# Supplementary Note: Sequential Variants of a 92-Residue Minibinder Against a YbhB/YbcL Family Protein

The target was a YbhB/YbcL family Raf kinase inhibitor-like protein from Thermoplasmata; the sequence shown may be one domain of it.

Target sequence: MILECPILEEGNRLPVKYTCKGEGISPPLRIKNVPEDTESLVVVMLDPDAPLKTFIHWLLYDIPPDVDYIEENERRYKQGRNSLFRIGYFPPCPPWGEHRYVFTVYAIDKELNLKEGATFRRIKKHMKDHIIQSAELVTLFKK

Starting binder sequence: EEEEREERRLERFAERLILRMLRLLARMQRRRRRRRGRGGRRRREKREALEEFDEIQESYQEILSEMDAEDQEDLEETYKDFVRVFRRRMRQ

Predicted starting complex, target first:
Amino acid sequence: MILECPILEEGNRLPVKYTCKGEGISPPLRIKNVPEDTESLVVVMLDPDAPLKTFIHWLLYDIPPDVDYIEENERRYKQGRNSLFRIGYFPPCPPWGEHRYVFTVYAIDKELNLKEGATFRRIKKHMKDHIIQSAELVTLFKK
Amino acid sequence: EEEEREERRLERFAERLILRMLRLLARMQRRRRRRRGRGGRRRREKREALEEFDEIQESYQEILSEMDAEDQEDLEETYKDFVRVFRRRMRQ
Repeated sequence: MILECPILEEGNRLPVKYTCKGEGISPPLRIKNVPEDTESLVVVMLDPDAPLKTFIHWLLYDIPPDVDYIEENERRYKQGRNSLFRIGYFPPCPPWGEHRYVFTVYAIDKELNLKEGATFRRIKKHMKDHIIQSAELVTLFKK
Repeated sequence: EEEEREERRLERFAERLILRMLRLLARMQRRRRRRRGRGGRRRREKREALEEFDEIQESYQEILSEMDAEDQEDLEETYKDFVRVFRRRMRQ
């Protein structure tokens, strides 16, 4: 399984459009080679360089297994609650330096069937022992 | 209807609280140039950080009891990490 972002700039830099310095909407993603036994997909975006702990910027879940493209400003799938307790995408806005913004896709063998607004803690709990495969994409942004 | 409005109010309150935590930690980490021969600026900065920390703690306690159990657990974890990092930076 492969996770790509077709609009990344040189050095895997996230374009300003998808950050607090631009429109602040979610970027597009491409998912390739999803395992055949997959029942749903989960997408997570996090900042491991955040000052407190890993900051959760974006959660998508109960994505159909045949989806291979996540649109820019995606609104079709359930979204979880980010680390500011808001549903949806919180754009990169690092206070200092260059941060990593890591996207992970999980292919899982069930649908989570959680209502919209689930936290990452709850999503992880329901994915435990159900992950078939995962893929990461590391991006960078400096304000 | 009223429950939805209350939920949105709590959500905004929690957002502002977490941003205050992050802003305080970032401010404490910034390197500072001091006026020569004065230790008072450093003491004043530490006192001001403690005052903000106390205000954050009060706001945390205020909202925590109003949240549902799952949100309480997530906010508690965040606050504990904030306290741990805050104390470490106060020792520096």

Structures and binding changes alike were computed, and no measurement has confirmed them.

## 1. R42K

The first variant carried the swap R42K in helix 2 of the binder. Arg42 had no lasting contact with the target. Upon R42K, the complex with the target was predicted to form about as readily, and the working design was left unchanged. Lys42 also stayed clear of the target. The swap kept the positive charge at a site away from the interface, which probably explains the small effect.

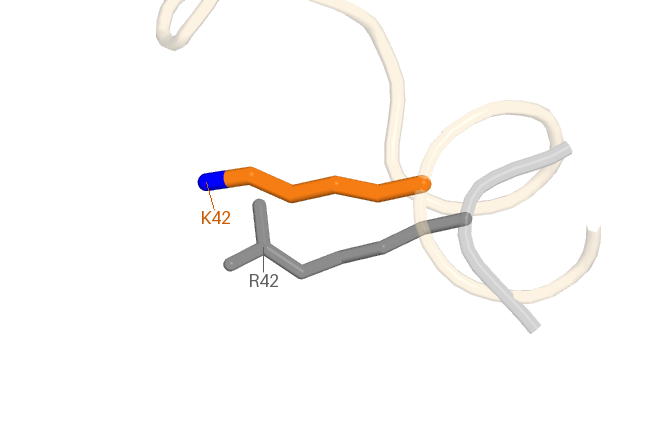
Close-up of R42K, with the old side chain gray and the new one orange; no target residue, which would be blue, is close enough to be drawn. In every panel, a dashed line is a polar contact in that particular model; the discussion ignores those that don't recur across predictions.

## 2. L25W and E70L

Two swaps were made together. In helix 1, binder Leu25 had packed on target Leu52. In helix 3, binder Glu70 had hydrogen-bonded to target Thr119 and formed a salt bridge with target Arg122. In simulations of the complex, the L25W/E70L variant was predicted to bind far less favorably than the working design, and it was dropped. Neither new residue could be placed reliably. Leu70 cannot pair with an arginine, which may have contributed, but the two effects cannot be separated.

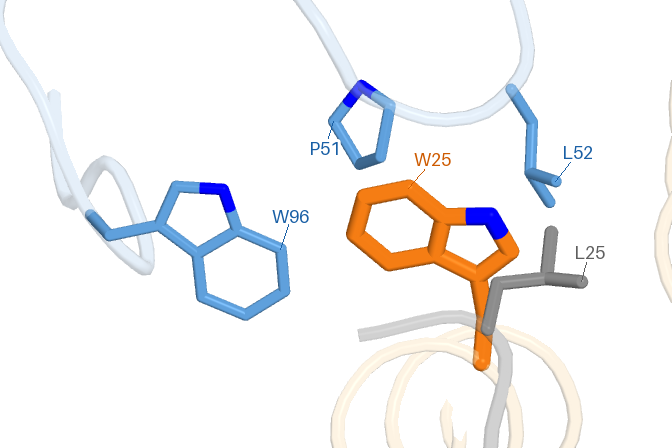
Close-up of L25W with target residues Pro51, Leu52 and Trp96.

## 3. E15L

Binder Glu15, in helix 1, had packed against target Leu84 and Arg86 and formed a salt bridge with Arg86. The swap was E15L. It seems that E15L, when placed in the working design, was strongly unfavorable to predicted binding, so Glu15 was kept. The model gave no dependable position for Leu15. Leucine is similar in size but uncharged, so the lost attraction to Arg86 is a likely reason.

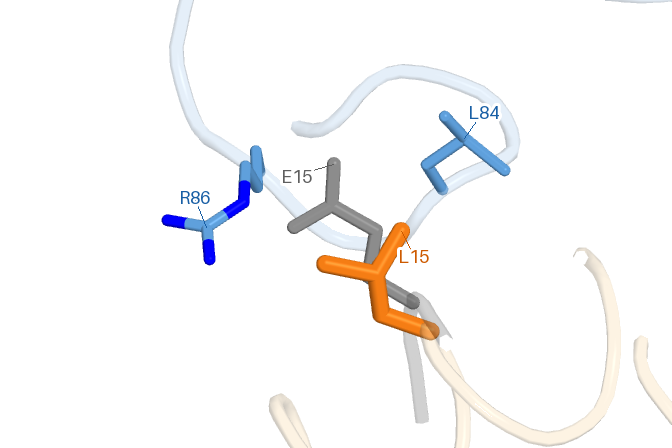
Close-up of E15L with target residues Leu84 and Arg86.

## 4. L19A

Binder Leu19, one helical turn beyond Glu15, had packed on target Leu84. The swap L19A trimmed it to a methyl group. Were the binder to take on L19A, the predicted result would be a plain loss of binding, and Leu19 stayed. Ala19 had no well-defined modelled contacts. Its smaller nonpolar surface probably left Leu84 less well covered.

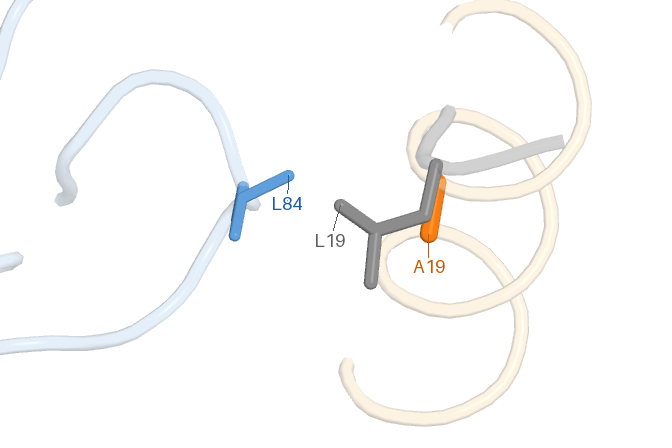
Close-up of L19A with target residue Leu84.

## 5. A14E and A26I

Both swaps fell in helix 1. Binder Ala14 had packed on target Phe85, and binder Ala26 on target Trp96. Upon A14E and A26I together, the complex was predicted to form far less readily, and both alanines were retained. Neither replacement settled into a trustworthy pose. Both are larger than alanine, and Glu14 would also bring charge to an aromatic ring, so crowding or poor polarity match may be to blame. The pair does not show which swap mattered more.

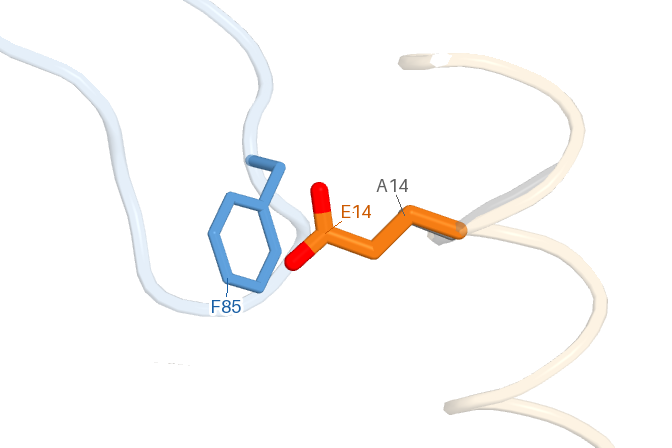
Close-up of A14E, the variant laid onto the earlier design's pose, with target residue Phe85.

## 6. D74Y

Binder Asp74, in helix 3, had packed on target Phe85 and formed a salt bridge with target Arg121. The swap was D74Y. In simulations of the complex, the D74Y variant was predicted to bind less favorably than the working design, and Asp74 was kept. Tyr74 packed on target Ser83, Phe85 and Thr119 and hydrogen-bonded to the backbone of Ser83. Binder Asp81 gained a salt bridge with target Lys53, but binder Glu77 lost its own with Arg121. The new aromatic contacts apparently did not repay the negative charge lost near Arg121.

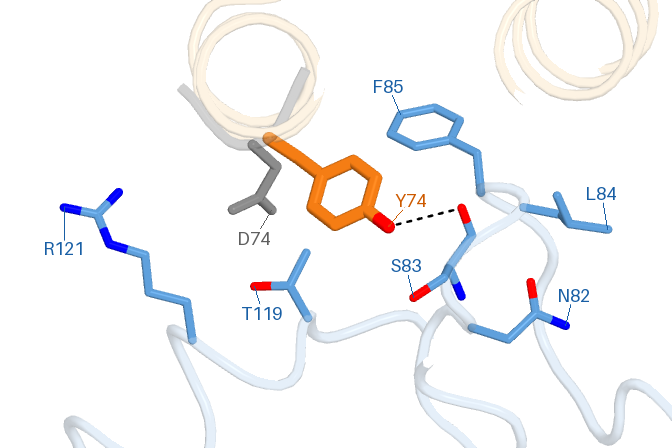
Close-up of D74Y with target residues Asn82, Ser83, Leu84, Phe85, Thr119 and Arg121.

## 7. D81W

Binder Asp81, in helix 3, had made only light contact with target Leu52 and Lys53. The swap was D81W. It seems that D81W, when placed in the working design, was strongly unfavorable to predicted binding, and Asp81 remained. No confident placement emerged for Trp81. Its bulk may have been too great for a site close to the target loop, and it also removed a negative charge near Lys53.

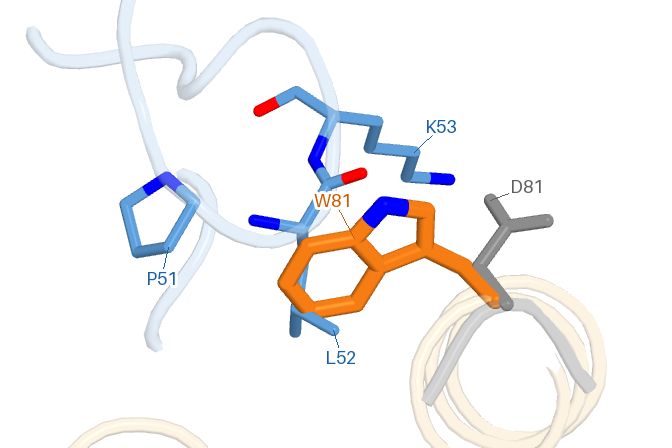
Close-up of D81W, the variant laid onto the earlier design's pose, with target residues Pro51, Leu52 and Lys53.

## 8. Q29H

Binder Gln29, toward the end of helix 1, had no stable target contact. The swap was Q29H. Were the binder to take on Q29H, the predicted result would be an improvement in binding, so His29 entered the working design. His29 packed on target Trp96. Elsewhere, binder Glu7 gained a salt bridge with target Arg81, and binder Leu22 packed on target Pro51. An aromatic ring beside tryptophan is a plausible source of the gain.

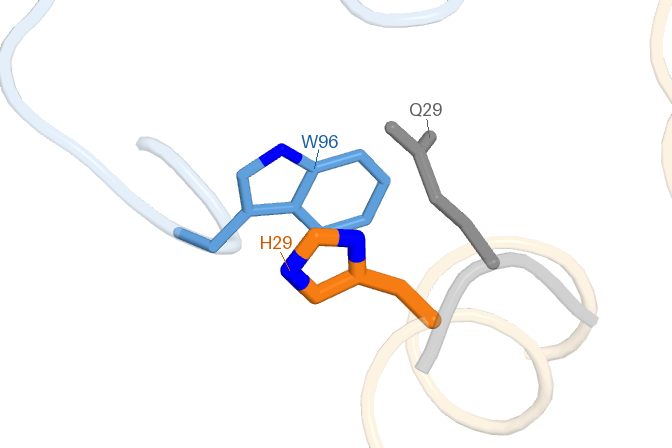
Close-up of Q29H with target residue Trp96.

## 9. E70P

Binder Glu70 returned to the test, now alone, with the swap E70P. It had hydrogen-bonded to target Thr119, packed on Thr119 and Arg122, and formed a salt bridge with Arg122. Upon E70P, the complex was predicted to form less readily, and Glu70 stayed. Pro70 held no steady contact. Binder Asp74 gained a hydrogen bond to Thr119 and packed on target Arg121, while binder Asp71 lost its salt bridge with target Arg81. Proline has no charge to offer Arg122, the likeliest cause.

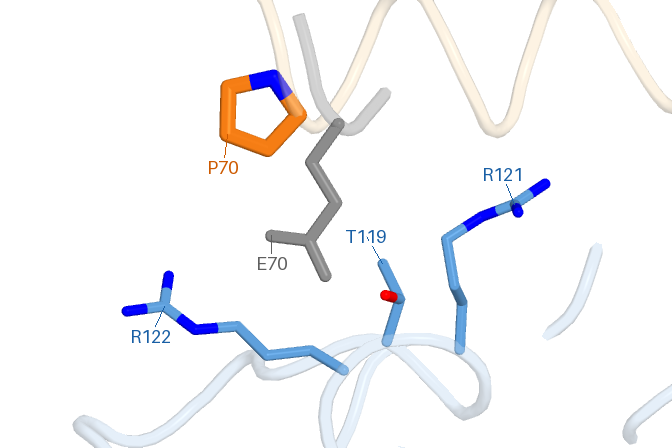
Close-up of E70P with target residues Thr119, Arg121 and Arg122.

## 10. T78N

Binder Thr78, in helix 3, had only grazed target Leu52. The swap was T78N. In simulations of the complex, the T78N variant was predicted to bind more favorably than the working design, which therefore took on Asn78. Asn78 packed on target Leu52 and Lys53. Binder Asp74 gained a salt bridge with Lys53, and binder Leu25 moved its packing from Leu52 to target Trp96, although Glu7 lost its salt bridge with Arg81 and Glu70 its packing on Arg122. The slightly longer, polar asparagine probably suited the loop's edge better.

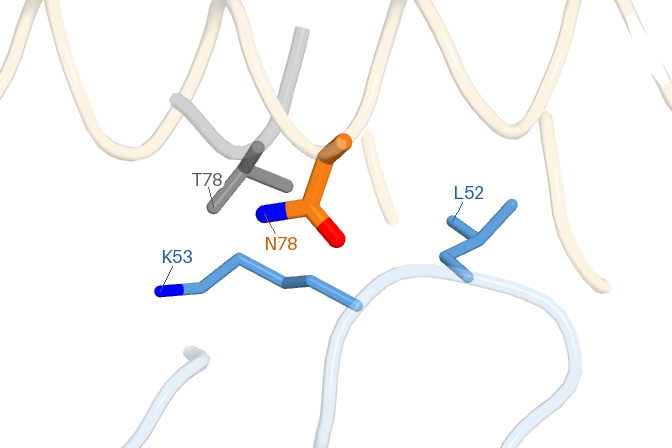
Close-up of T78N with target residues Leu52 and Lys53.

## 11. H29L and D71W

Two swaps were combined. Binder His29 had packed on target Trp96; binder Asp71, in helix 3, had packed on target Phe85 and formed a salt bridge with target Arg81. It seems that H29L with D71W, when placed in the working design, was strongly unfavorable to predicted binding, and neither was kept. Leu29 packed on target Pro51 and Trp96, and Trp71 on Arg81 and Phe85. Packing thus survived at both sites, while Asp71's charge pairing did not. That loss may matter, but the swaps were not tested apart.

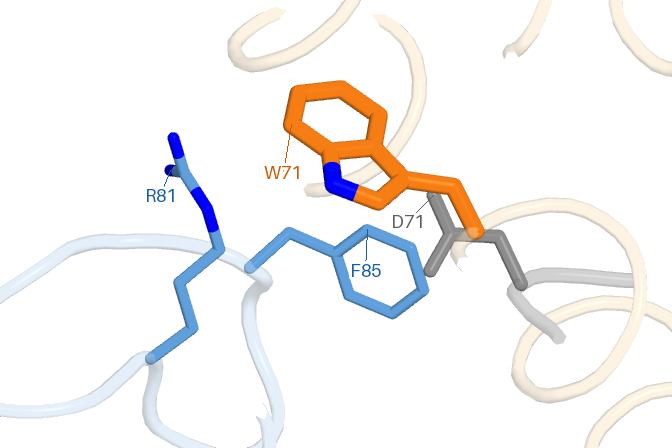
Close-up of D71W with target residues Arg81 and Phe85.

## 12. E70Y

The swap E70Y again replaced binder Glu70, which had hydrogen-bonded to target Thr119 and formed a salt bridge with target Arg122. Were the binder to take on E70Y, the predicted result would be a large loss of binding, so Glu70 was retained. Tyr70 came only lightly near target Arg121 and Arg122. In helix 1, binder Glu11, Met21 and Leu22 also lost packing on Phe85, Leu52 and Pro51, respectively. A neutral ring seems a poor substitute for a carboxylate facing arginines.

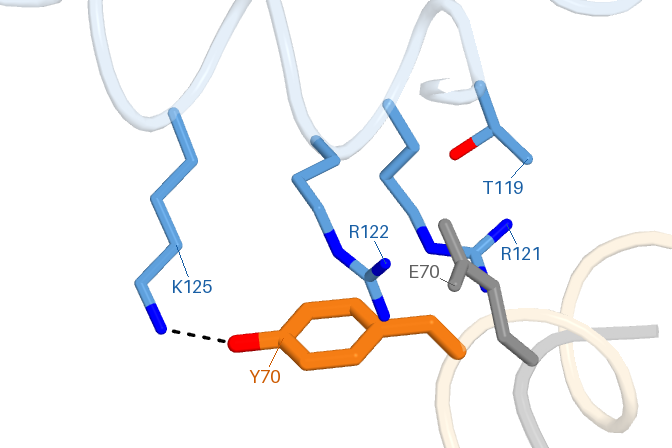
Close-up of E70Y with target residues Thr119, Arg121, Arg122 and Lys125.

## 13. E15D

Binder Glu15 still packed on target Leu84 and Arg86 and paired with Arg86. The swap E15D kept the charge but shortened the side chain. Upon E15D, the complex was predicted to form far less readily, and Glu15 was kept. Asp15 could not be positioned with confidence. Since charge was preserved, the shorter reach toward Arg86 is the probable reason.

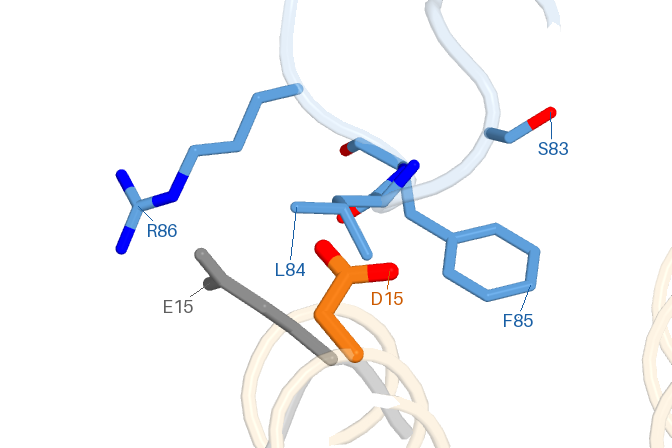
Close-up of E15D, the variant laid onto the earlier design's pose, with target residues Ser83, Leu84, Phe85 and Arg86.

## 14. M21F

Binder Met21, in helix 1, had packed on target Leu52. The swap was M21F. In simulations of the complex, the M21F variant was predicted to bind far less favorably than the working design, and Met21 remained. Phe21 still packed on Leu52, but binder Ile18, Leu22 and Leu25 lost packing on target Phe85, Pro51 and Trp96, respectively. Glu7, Glu70 and Asp74 gained polar or packing contacts. The rigid ring may have disturbed its neighbors, though the contacts do not fully explain so large a drop.

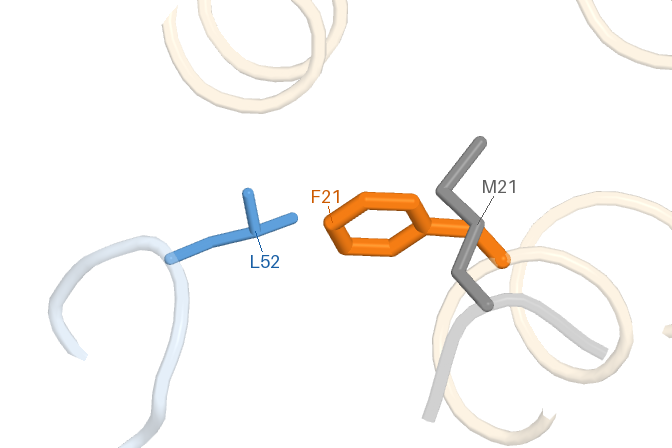
Close-up of M21F with target residue Leu52.

## 15. L64Y and D81V

Two swaps were made together. Binder Leu64, in helix 2, had no steady target contact. Binder Asp81 had packed on target Leu52 and hydrogen-bonded to the backbone of target Lys53. It seems that L64Y with D81V, when placed in the working design, was favorable to predicted binding, and both were carried forward. Tyr64 touched nothing on the target. Val81 kept the packing on Leu52, and binder Asn78 gained a hydrogen bond to the backbone of Lys53. A small nonpolar side chain plausibly suits Leu52, but Tyr64's share is unknown.

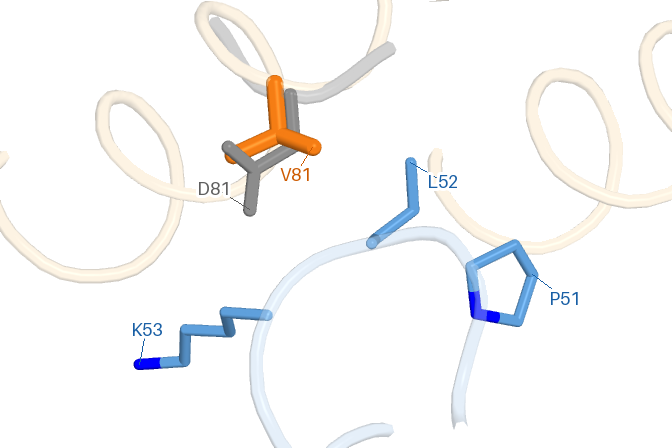
Close-up of D81V with target residues Pro51, Leu52 and Lys53.

## 16. E11R

Binder Glu11, in helix 1, had packed on target Phe85. The swap E11R reversed its charge. Were the binder to take on E11R, the predicted result would be essentially no change in binding, and the working design kept Glu11. Arg11 packed on target Arg81 and Phe85, with like charges close together. Binder Asp74 gained packing on Phe85, while binder Arg12 lost its contacts with Phe85 and Arg86. Gains and losses may have roughly cancelled.

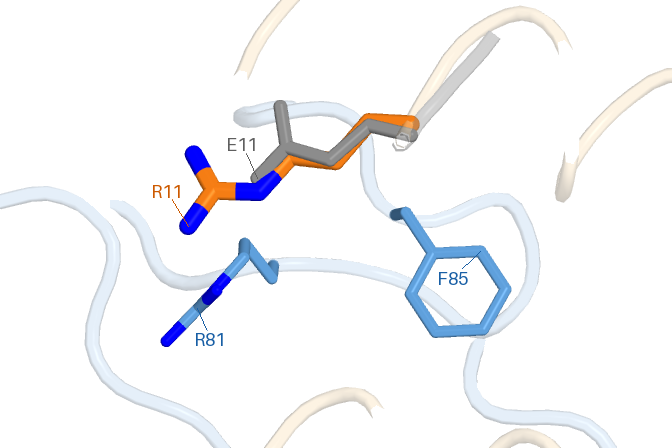
Close-up of E11R with target residues Arg81 and Phe85.

## 17. I18W

Binder Ile18, in helix 1, had packed on target Leu84 and Phe85. The swap was I18W. Upon I18W, the complex was predicted to form far less readily, and Ile18 was retained. Trp18 had no reliable modelled pose. A much larger side chain probably did not fit where isoleucine had been accommodated.

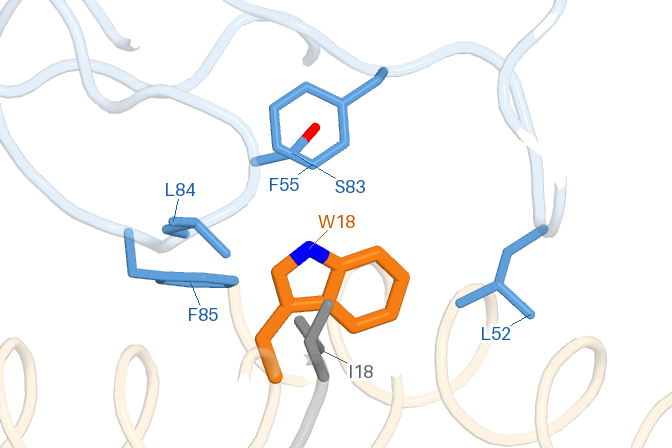
Close-up of I18W with target residues Leu52, Phe55, Ser83, Leu84 and Phe85.

## 18. R12E and A26G

Both swaps lay in helix 1. Binder Arg12 had hydrogen-bonded to the backbone of target Phe85 and packed on target Arg86 despite their like charges. Binder Ala26 had packed on target Trp96. In simulations of the complex, the R12E/A26G variant was predicted to bind less favorably than the working design, and neither swap was adopted. Glu12 made slight contact with Arg86, and Gly26 with target Pro95 and Trp96. Asn78 also lost its hydrogen bond to the Lys53 backbone. Reduced contact at both sites may have contributed, in unknown proportions.

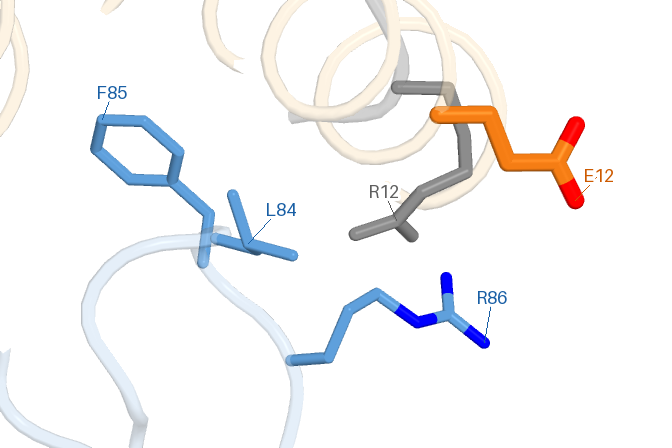
Close-up of R12E with target residues Leu84, Phe85 and Arg86.

## Final design

The best design overall carried Q29H, T78N, L64Y and D81V, and was predicted to bind far better than the starting binder.

Final binder sequence: EEEEREERRLERFAERLILRMLRLLARMHRRRRRRRGRGGRRRREKREALEEFDEIQESYQEIYSEMDAEDQEDLEENYKVFVRVFRRRMRQ

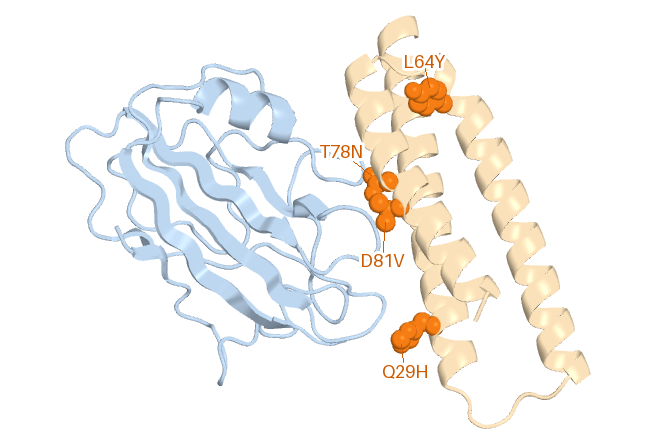
The whole final complex, with the target pale blue, the binder pale orange, and the side chains that differ from the start as orange spheres.

## What this target wants from a binder

The predictions favor two binder helices with distinct roles. Helix 1 supplies mostly nonpolar packing: Ile18 and Leu19 on target Leu84, Met21 and Leu22 on Leu52, and Ala26 and His29 on Trp96. These sites want side chains that fill the space without crowding it: trimming Leu19 or enlarging Ile18 or Met21 was predicted to hurt. Ala14 and Ala26 are best left small, although their swaps were tested only in pairs.

Acidic residues should face the target's arginines. Position 15 favors glutamate specifically, since both leucine and the shorter aspartate fared far worse. Position 70 also favors glutamate: proline and tyrosine each lost ground alone, as did leucine alongside L25W. Asp74 is preferred over tyrosine, and Asp71 probably deserves keeping, though its swap came with another.

Near target Leu52 and Lys53, asparagine at position 78 is favored. Valine at position 81 looks suitable, with the doubt that it arrived alongside L64Y, whereas tryptophan there should be avoided. Position 11 tolerated a charge reversal, and position 42 a conservative swap.